Side-chain replacements in a nanobody against a Bacteroidota VRR-NUC domain-containing protein

Target sequence: MKSLEGKLQTECFKWFRYAYPKYKKLFYAIPNGGSRNKIEAKNLKLQGVVPGVSDTCLAVPRNGYHGLYIEFKYGKNDLSDDQEEFLDEVKKQGYATAVVWTFDEFEKVITEYLK

Starting nanobody (VHH) sequence: QVQLVESGGGSVQAGGSLRLSCAASGSTLSKYNMAWFRQAPGKGREGVAVIGKGPEYADAVKGRFTISQDNAKNTLYLQMNSLKPEDTAMYYCAAISEYRFNILTLDASLYDYWGQGTQVTVSS

The site on this VRR-NUC domain-containing protein comprised the strand from Ala96 to Val99, helical residues on either side (including Glu84, Leu87, Lys91, Glu105, Lys108, Val109, Glu112 and Tyr113), and loop residues Tyr65, Leu79, Tyr95 and Trp101. The starting binder engaged it through CDR3, with Arg100 and Asn102 hydrogen-bonded to the target strand and Phe101 and Ile103 against a largely nonpolar surface alongside.

All structures and changes in binding described here were computed, and none was measured. Numbering is sequential along each chain and follows no antibody scheme. Every replacement was made in the binder, within CDR3 unless stated otherwise, and each variant was built from and compared with the running best, initially the starting design.

Step 1. Variant R100F/L104N had a predicted affinity far below that of the running best. Binder Arg100 had formed a salt bridge with target Glu105, rested against target Trp101 and hydrogen-bonded to the backbone of target Val99, whereas binder Leu104 only grazed target Glu112. The variant could not be placed reliably. Phenylalanine cannot form a salt bridge, a plausible cause, although the two replacements were not separated.

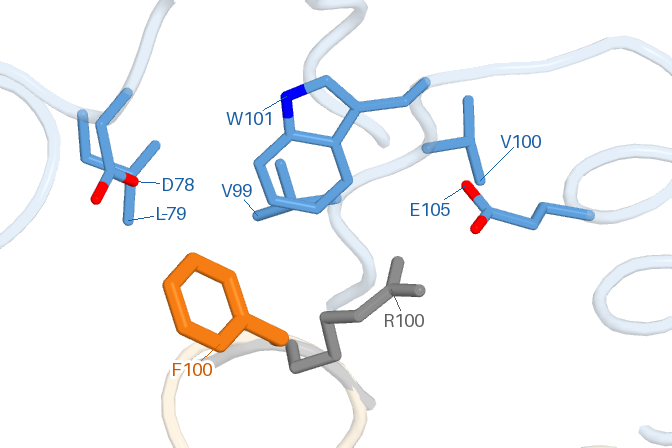
R100F near target Val99, Trp101 and Glu105, with the old side chain in gray, the new one in orange and target residues in blue. Only one of the repeated predictions is pictured each time, with dashes for its possible hydrogen bonds; a bond that most other predictions lack is treated as absent in the text.

Step 2. When R100Y/F101V/T105R was introduced, predicted binding was greatly weakened. Besides giving up Arg100, the binder exchanged Phe101, which had covered target Val109 and Glu112, for a smaller residue, and Thr105, also against Glu112, for a much longer one. No dependable model of the complex emerged, and any of the three could have contributed.

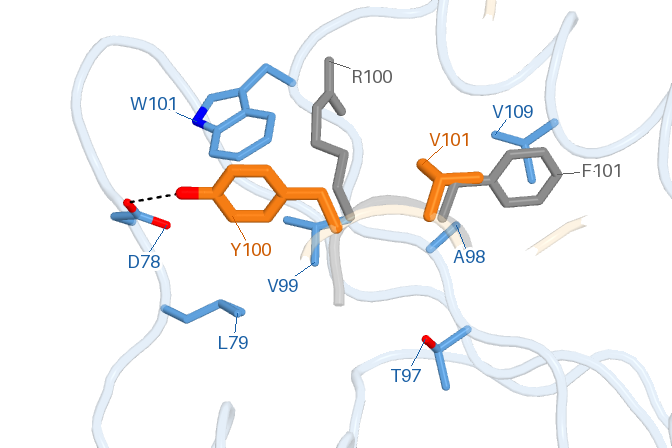
R100Y and F101V with target Thr97, Ala98, Val99, Trp101 and Val109.

Step 3. With K53Y in place in CDR2, predicted binding fell. Binder Lys53 had made only glancing contact with target Tyr65, and the variant's position on the target was uncertain. The contacts did not explain the decline.

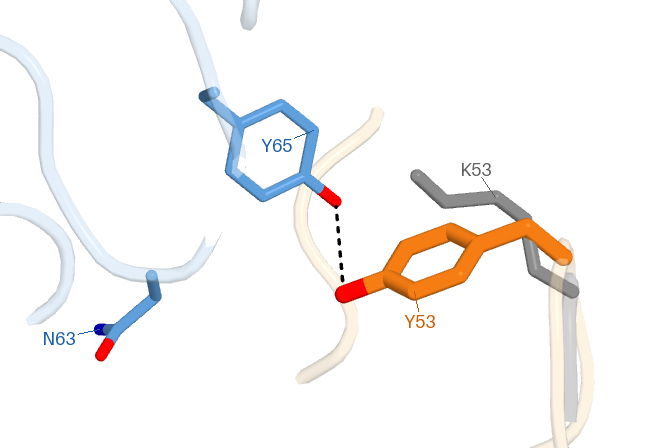
K53Y beside target Asn63 and Tyr65.

Step 4. R100Y/T105V strongly disfavored binding in the prediction. Valine kept the shape of binder Thr105, which lay against target Glu112, but lacked its hydroxyl. Tyrosine at position 100 offered a ring to target Trp101 but no charge to Glu105. No trustworthy arrangement was found, again suggesting that an aromatic residue was a poor substitute for the arginine.

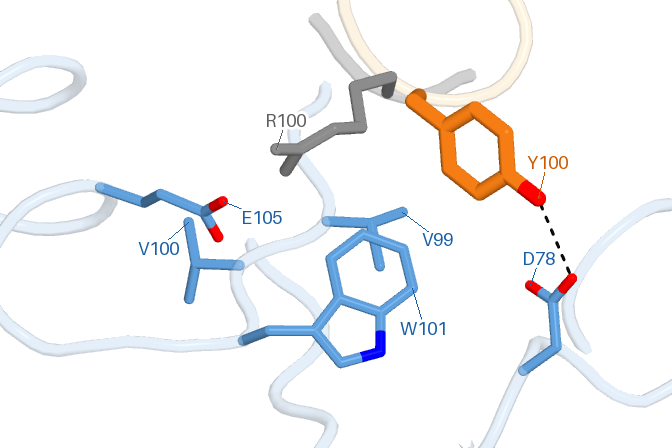
R100Y with target Val99, Trp101 and Glu105.

Step 5. Y99F/R100S/D107G probably impaired binding severely, according to the model. Binder Tyr99 had lain against target Leu87 and Asp88, while binder Asp107 had no persistent partner. The variant's binding mode was unresolved. Serine is uncharged and much shorter than arginine, so loss of the bridge to target Glu105 was a likely factor, though glycine may also have loosened the loop.

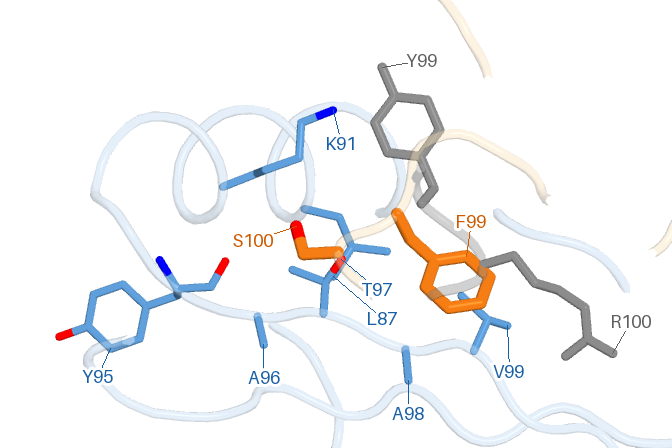
Y99F and R100S laid onto the earlier design's pose, with target Leu87, Lys91 and Tyr95 to Val99.

Step 6. Variant Y99K/L110F showed increased predicted affinity and became the running best. Binder Leu110 had touched only target Lys108, but Phe110 extended across Lys108, Val109 and Glu112, a helical face whose valine and aliphatic side-chain stems could suit a broad ring. Binder Lys99 met target Leu79, whereas the tyrosine had met Leu87 and Asp88. Binder Glu98 traded its salt bridge with target Lys91 for a hydrogen bond from its own backbone, binder Ser109 now bonded to target Lys108 through its backbone, and binder Arg100 lost one hydrogen bond to target Val99. The wider coverage at position 110 may have helped, but neither replacement was tested alone.

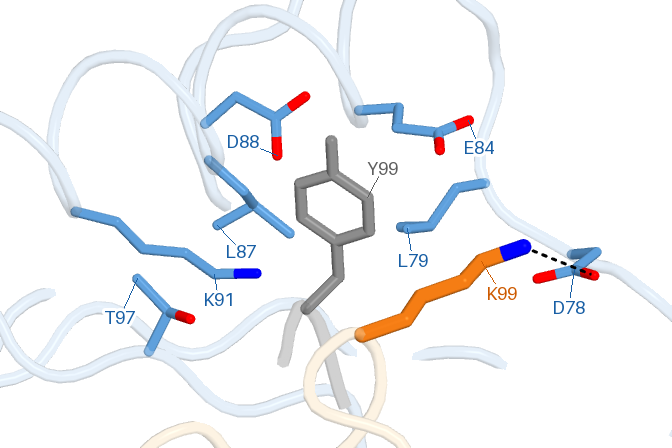
Y99K among target Leu79, Glu84, Leu87, Asp88 and Lys91.

Step 7. When F110Q was introduced, modelled binding was weakened. Binder Gln110 stayed against target Lys108 and hydrogen-bonded to its backbone, but no longer reached Val109 or Glu112. The bond from binder Glu98 to target Lys91 also disappeared. A new polar contact apparently did not make up for the surface that the ring had covered.

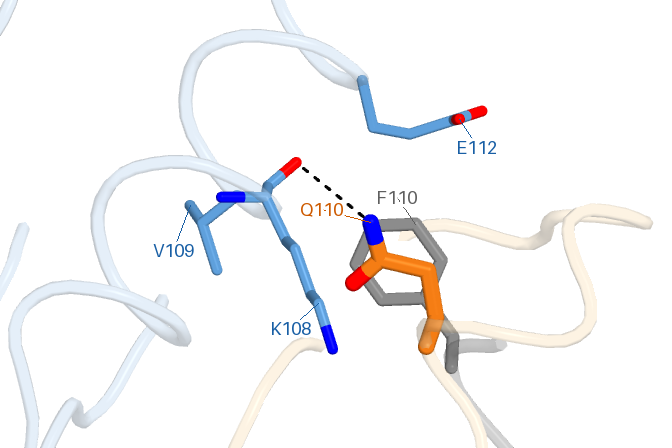
F110Q with target Lys108, Val109 and Glu112.

Step 8. With F110G in place, predicted binding fell sharply. Glycine left the binder no side chain to lay across target Lys108, Val109 and Glu112, and the complex could not be modelled with confidence. The order of phenylalanine, glutamine and glycine suggested that this position benefited from nonpolar bulk.

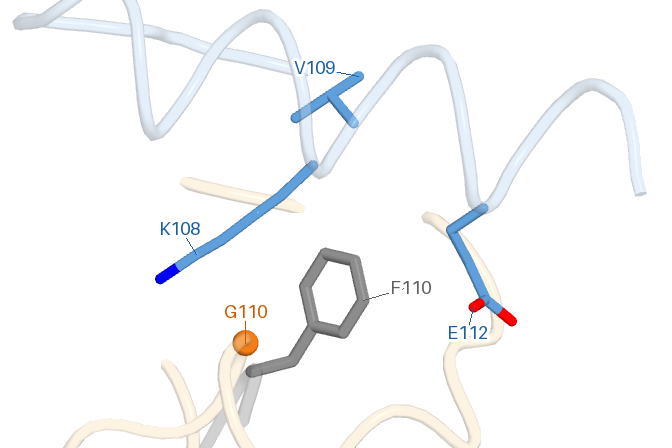
F110G with target Lys108, Val109 and Glu112.

Step 9. I103Y/D107W was computed to disfavor binding heavily. Binder Ile103 had nestled among target Tyr65, Ala96 and Tyr113, and binder Asp107 by then lay near the similarly charged target Glu112. The variant had no well-defined placement. Removing that charge might have been useful, but one or both of the large rings may have crowded the interface.

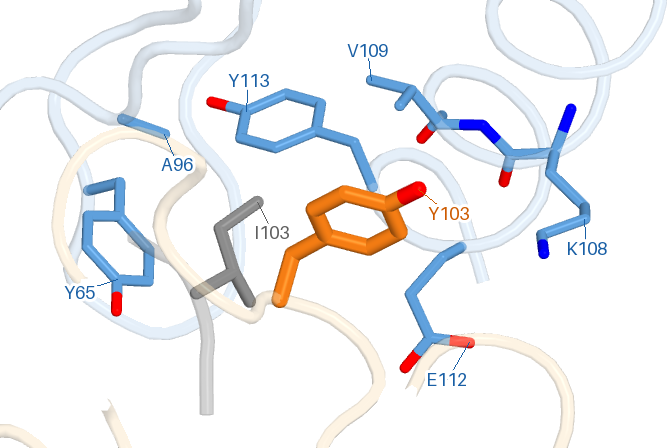
I103Y laid onto the earlier design's pose, with target Tyr65, Ala96, Glu112 and Tyr113.

Step 10. K99M/T105H/F110E probably impaired binding greatly, as modelled. In the running best, binder Lys99 touched target Leu79, and binder Thr105 both leaned on and hydrogen-bonded to target Glu112. No reliable complex was obtained for the variant. Glutamate at position 110 removed the ring and could have been repelled by Glu112, but its effect could not be separated from the other two.

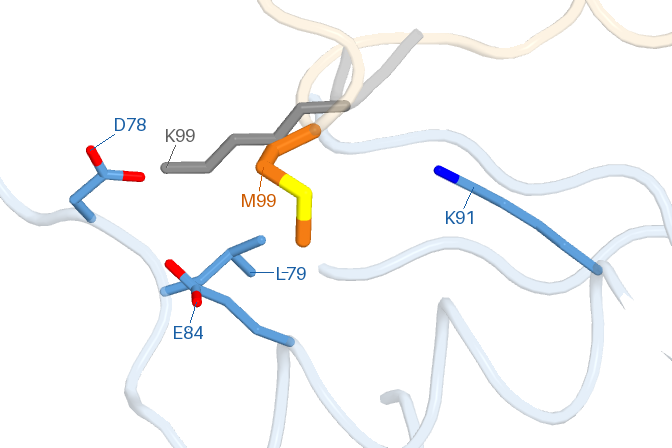
K99M with target Asp78, Leu79, Glu84 and Lys91.

Step 11. Variant N102M had a much lower predicted affinity than the running best. Binder Met102 kept the contact with target Lys91 and the main-chain pairing with target Thr97, and its backbone gained a hydrogen bond to target Tyr65. However, the asparagine's side-chain bonds to the backbone of target Tyr95 and Thr97 were lost, as was its contact with Ala96. The exposed target backbone seemed to need a compact polar partner, which methionine could not provide.

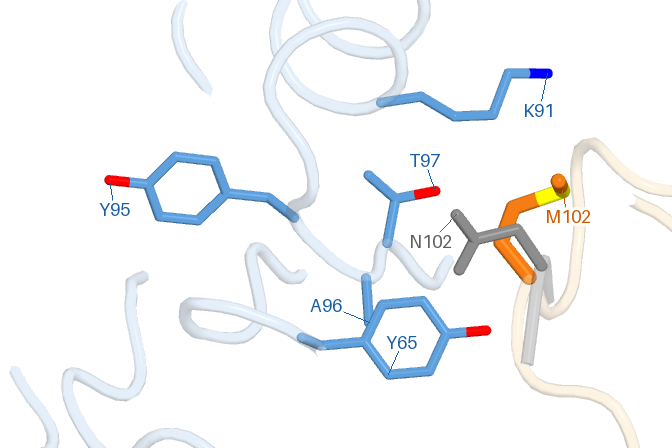
N102M with target Tyr65, Lys91, Tyr95, Ala96 and Thr97.

Step 12. When E98L was introduced, predicted binding was improved, and the variant became the running best. Binder Glu98 had already lost its salt bridge and held target Lys91 only through a backbone hydrogen bond, which Leu98 preserved. The contacts therefore did not account for the gain. Shedding an unpaired charge at the interface was one possible reason.

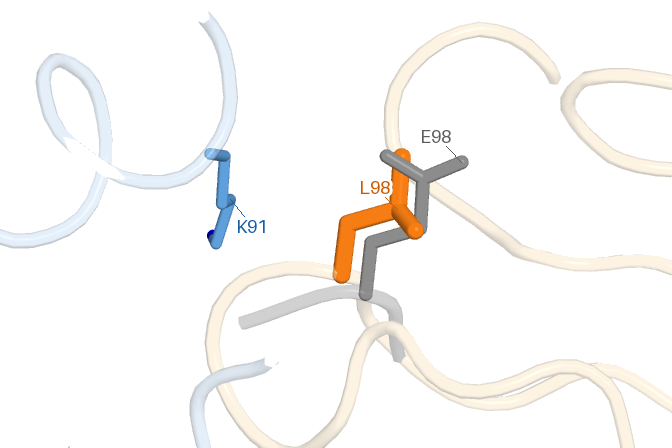
E98L beside target Lys91.

Step 13. With K53Y/I103L in place, computed binding fell. Binder Leu103 kept the isoleucine's contacts with target Tyr65, Ala96 and Tyr113 and added Glu112. In CDR2, Lys53 had brushed target Gly94, whereas Tyr53 found no lasting partner. Binder Phe101 gained contact with target Ala98 and binder Asn102 a backbone bond to target Tyr65, but binder Lys99 left target Glu84, which it had come to touch. Given step 3, K53Y was the likelier liability.

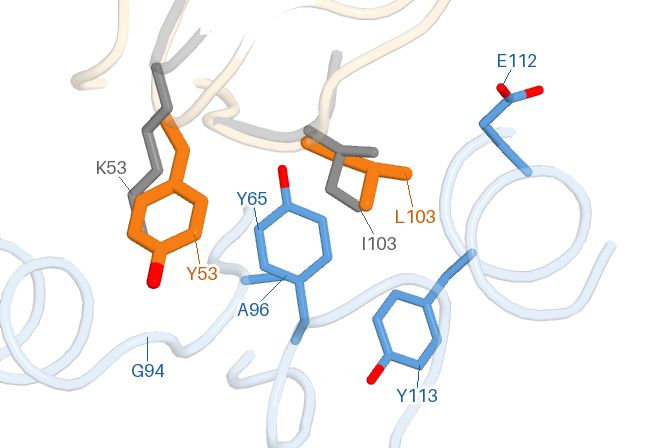
I103L and K53Y with target Tyr65, Gly94, Ala96, Glu112 and Tyr113.

Step 14. K53Y/F101L/D107N had a roughly neutral influence on predicted binding, and the running best was retained. Binder Tyr53 again lacked a steady contact. Binder Leu101 touched target Ala98 as well as Val109, by then the phenylalanine's only partner, and binder Asn107 skimmed target Glu112 without the aspartate's negative charge. Binder Ile103 lost contact with target Tyr65, to which Asn102 gained a backbone bond. Relief of charge repulsion may have offset a cost from Tyr53.

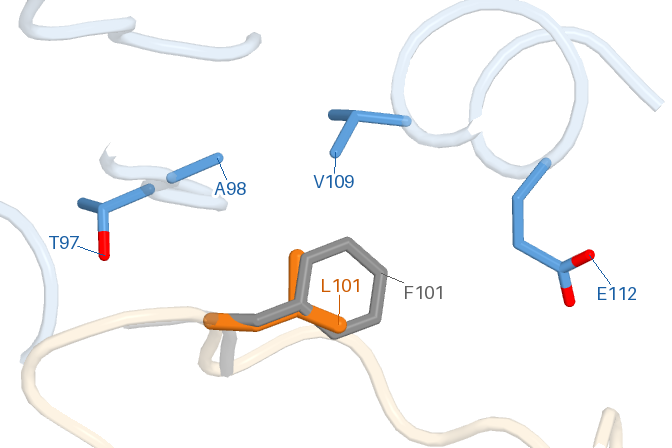
F101L with target Thr97, Ala98, Val109 and Glu112.

Step 15. F101L/I103L/D107N probably improved binding, by the model's estimate, and became the running best. Binder Leu103 lay against target Tyr65, Glu112 and Tyr113, giving up Ala96, while binder Leu101 only lightly touched target Thr97, Ala98 and Val109. Asn107 again removed the binder's negative charge near target Glu112. Binder Asn102 lost its contact with target Ala96 and its side-chain bond to Thr97. Comparison with step 14 suggested that keeping Lys53, adding Leu103 or both made the difference, but no single replacement could be credited.

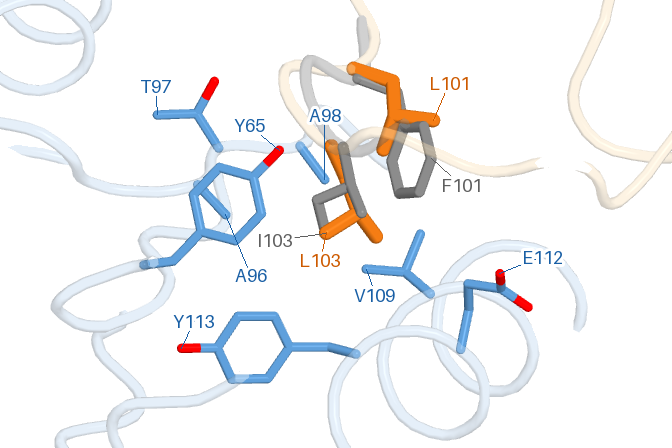
I103L and F101L with target Tyr65, Ala96 to Ala98, Val109, Glu112 and Tyr113.

Step 16. Variant R100N/F110G had a predicted affinity far below that of the running best, and no credible placement. It removed both the binder arginine that engaged target Trp101 and Glu105 and the ring spanning target Lys108, Val109 and Glu112. Because F110G alone had been very damaging in step 8, this result said little about Asn100.

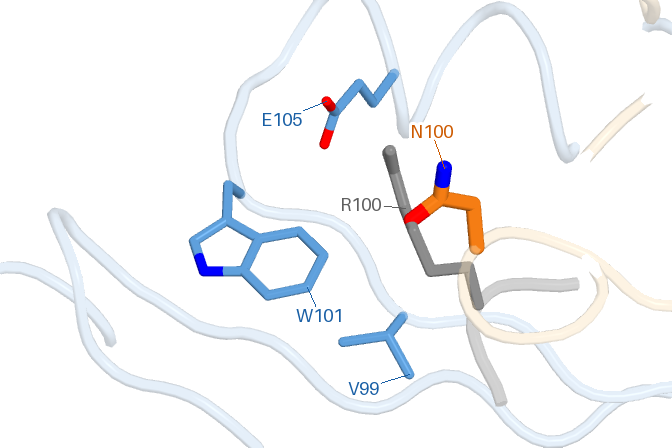
R100N with target Val99, Trp101 and Glu105.

Step 17. When L104I was introduced, predicted binding was weakened. Both binder residues hydrogen-bonded to target Tyr65 through their backbone. Binder Asn102 even gained a bond to Tyr65 and recovered its contacts with target Ala96 and Thr97, so the contacts did not explain the loss. Branching next to the main chain may have strained the loop.

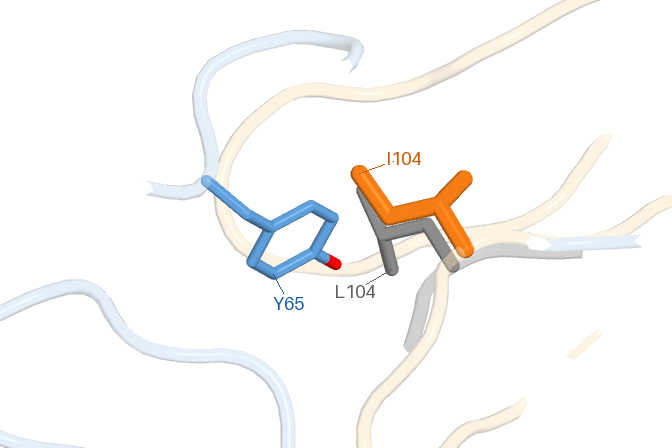
L104I beside target Tyr65.

The best design overall was that of step 15, which carried E98L/Y99K/F101L/I103L/D107N/L110F. It was predicted to bind far better than the starting design, and its interface was modelled with confidence.

Final nanobody sequence: QVQLVESGGGSVQAGGSLRLSCAASGSTLSKYNMAWFRQAPGKGREGVAVIGKGPEYADAVKGRFTISQDNAKNTLYLQMNSLKPEDTAMYYCAAISLKRLNLLTLNASFYDYWGQGTQVTVSS

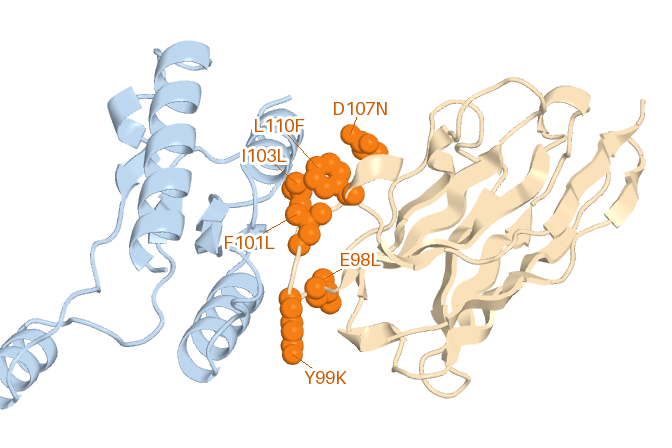
The whole final complex, with the target in pale blue, the binder in pale orange and side chains that differ from the start as orange spheres.

For this target, the predictions favored a CDR3 that paired with the strand through polar groups and covered the adjacent helix with nonpolar ones. Binder Asn102 supplied a small amide for the backbone around target Tyr95. Binder Arg100 paired with the main chain of target Val99 and provided a long, positively charged side chain for Trp101 and Glu105. Every variant lacking it fared far worse, although it was never replaced alone. Position 110 was best served by an aromatic ring across target Lys108, Val109 and Glu112, and position 103 accommodated an aliphatic residue between target Tyr65 and Tyr113.

Around this core, the favored binder had Lys99 in a salt bridge with target Glu84, Thr105 hydrogen-bonded to target Glu112, and a neutral residue at 107. Leucine was preferred to glutamate at 98 and to isoleucine at 104, although both positions bonded through their backbone. The predictions argued most directly against methionine at 102, glutamine or glycine at 110, and tyrosine at 53. On weaker evidence from combined replacements, they also argued against removing Arg100, placing large rings at 103 and 107, and bringing negative charge near target Glu112.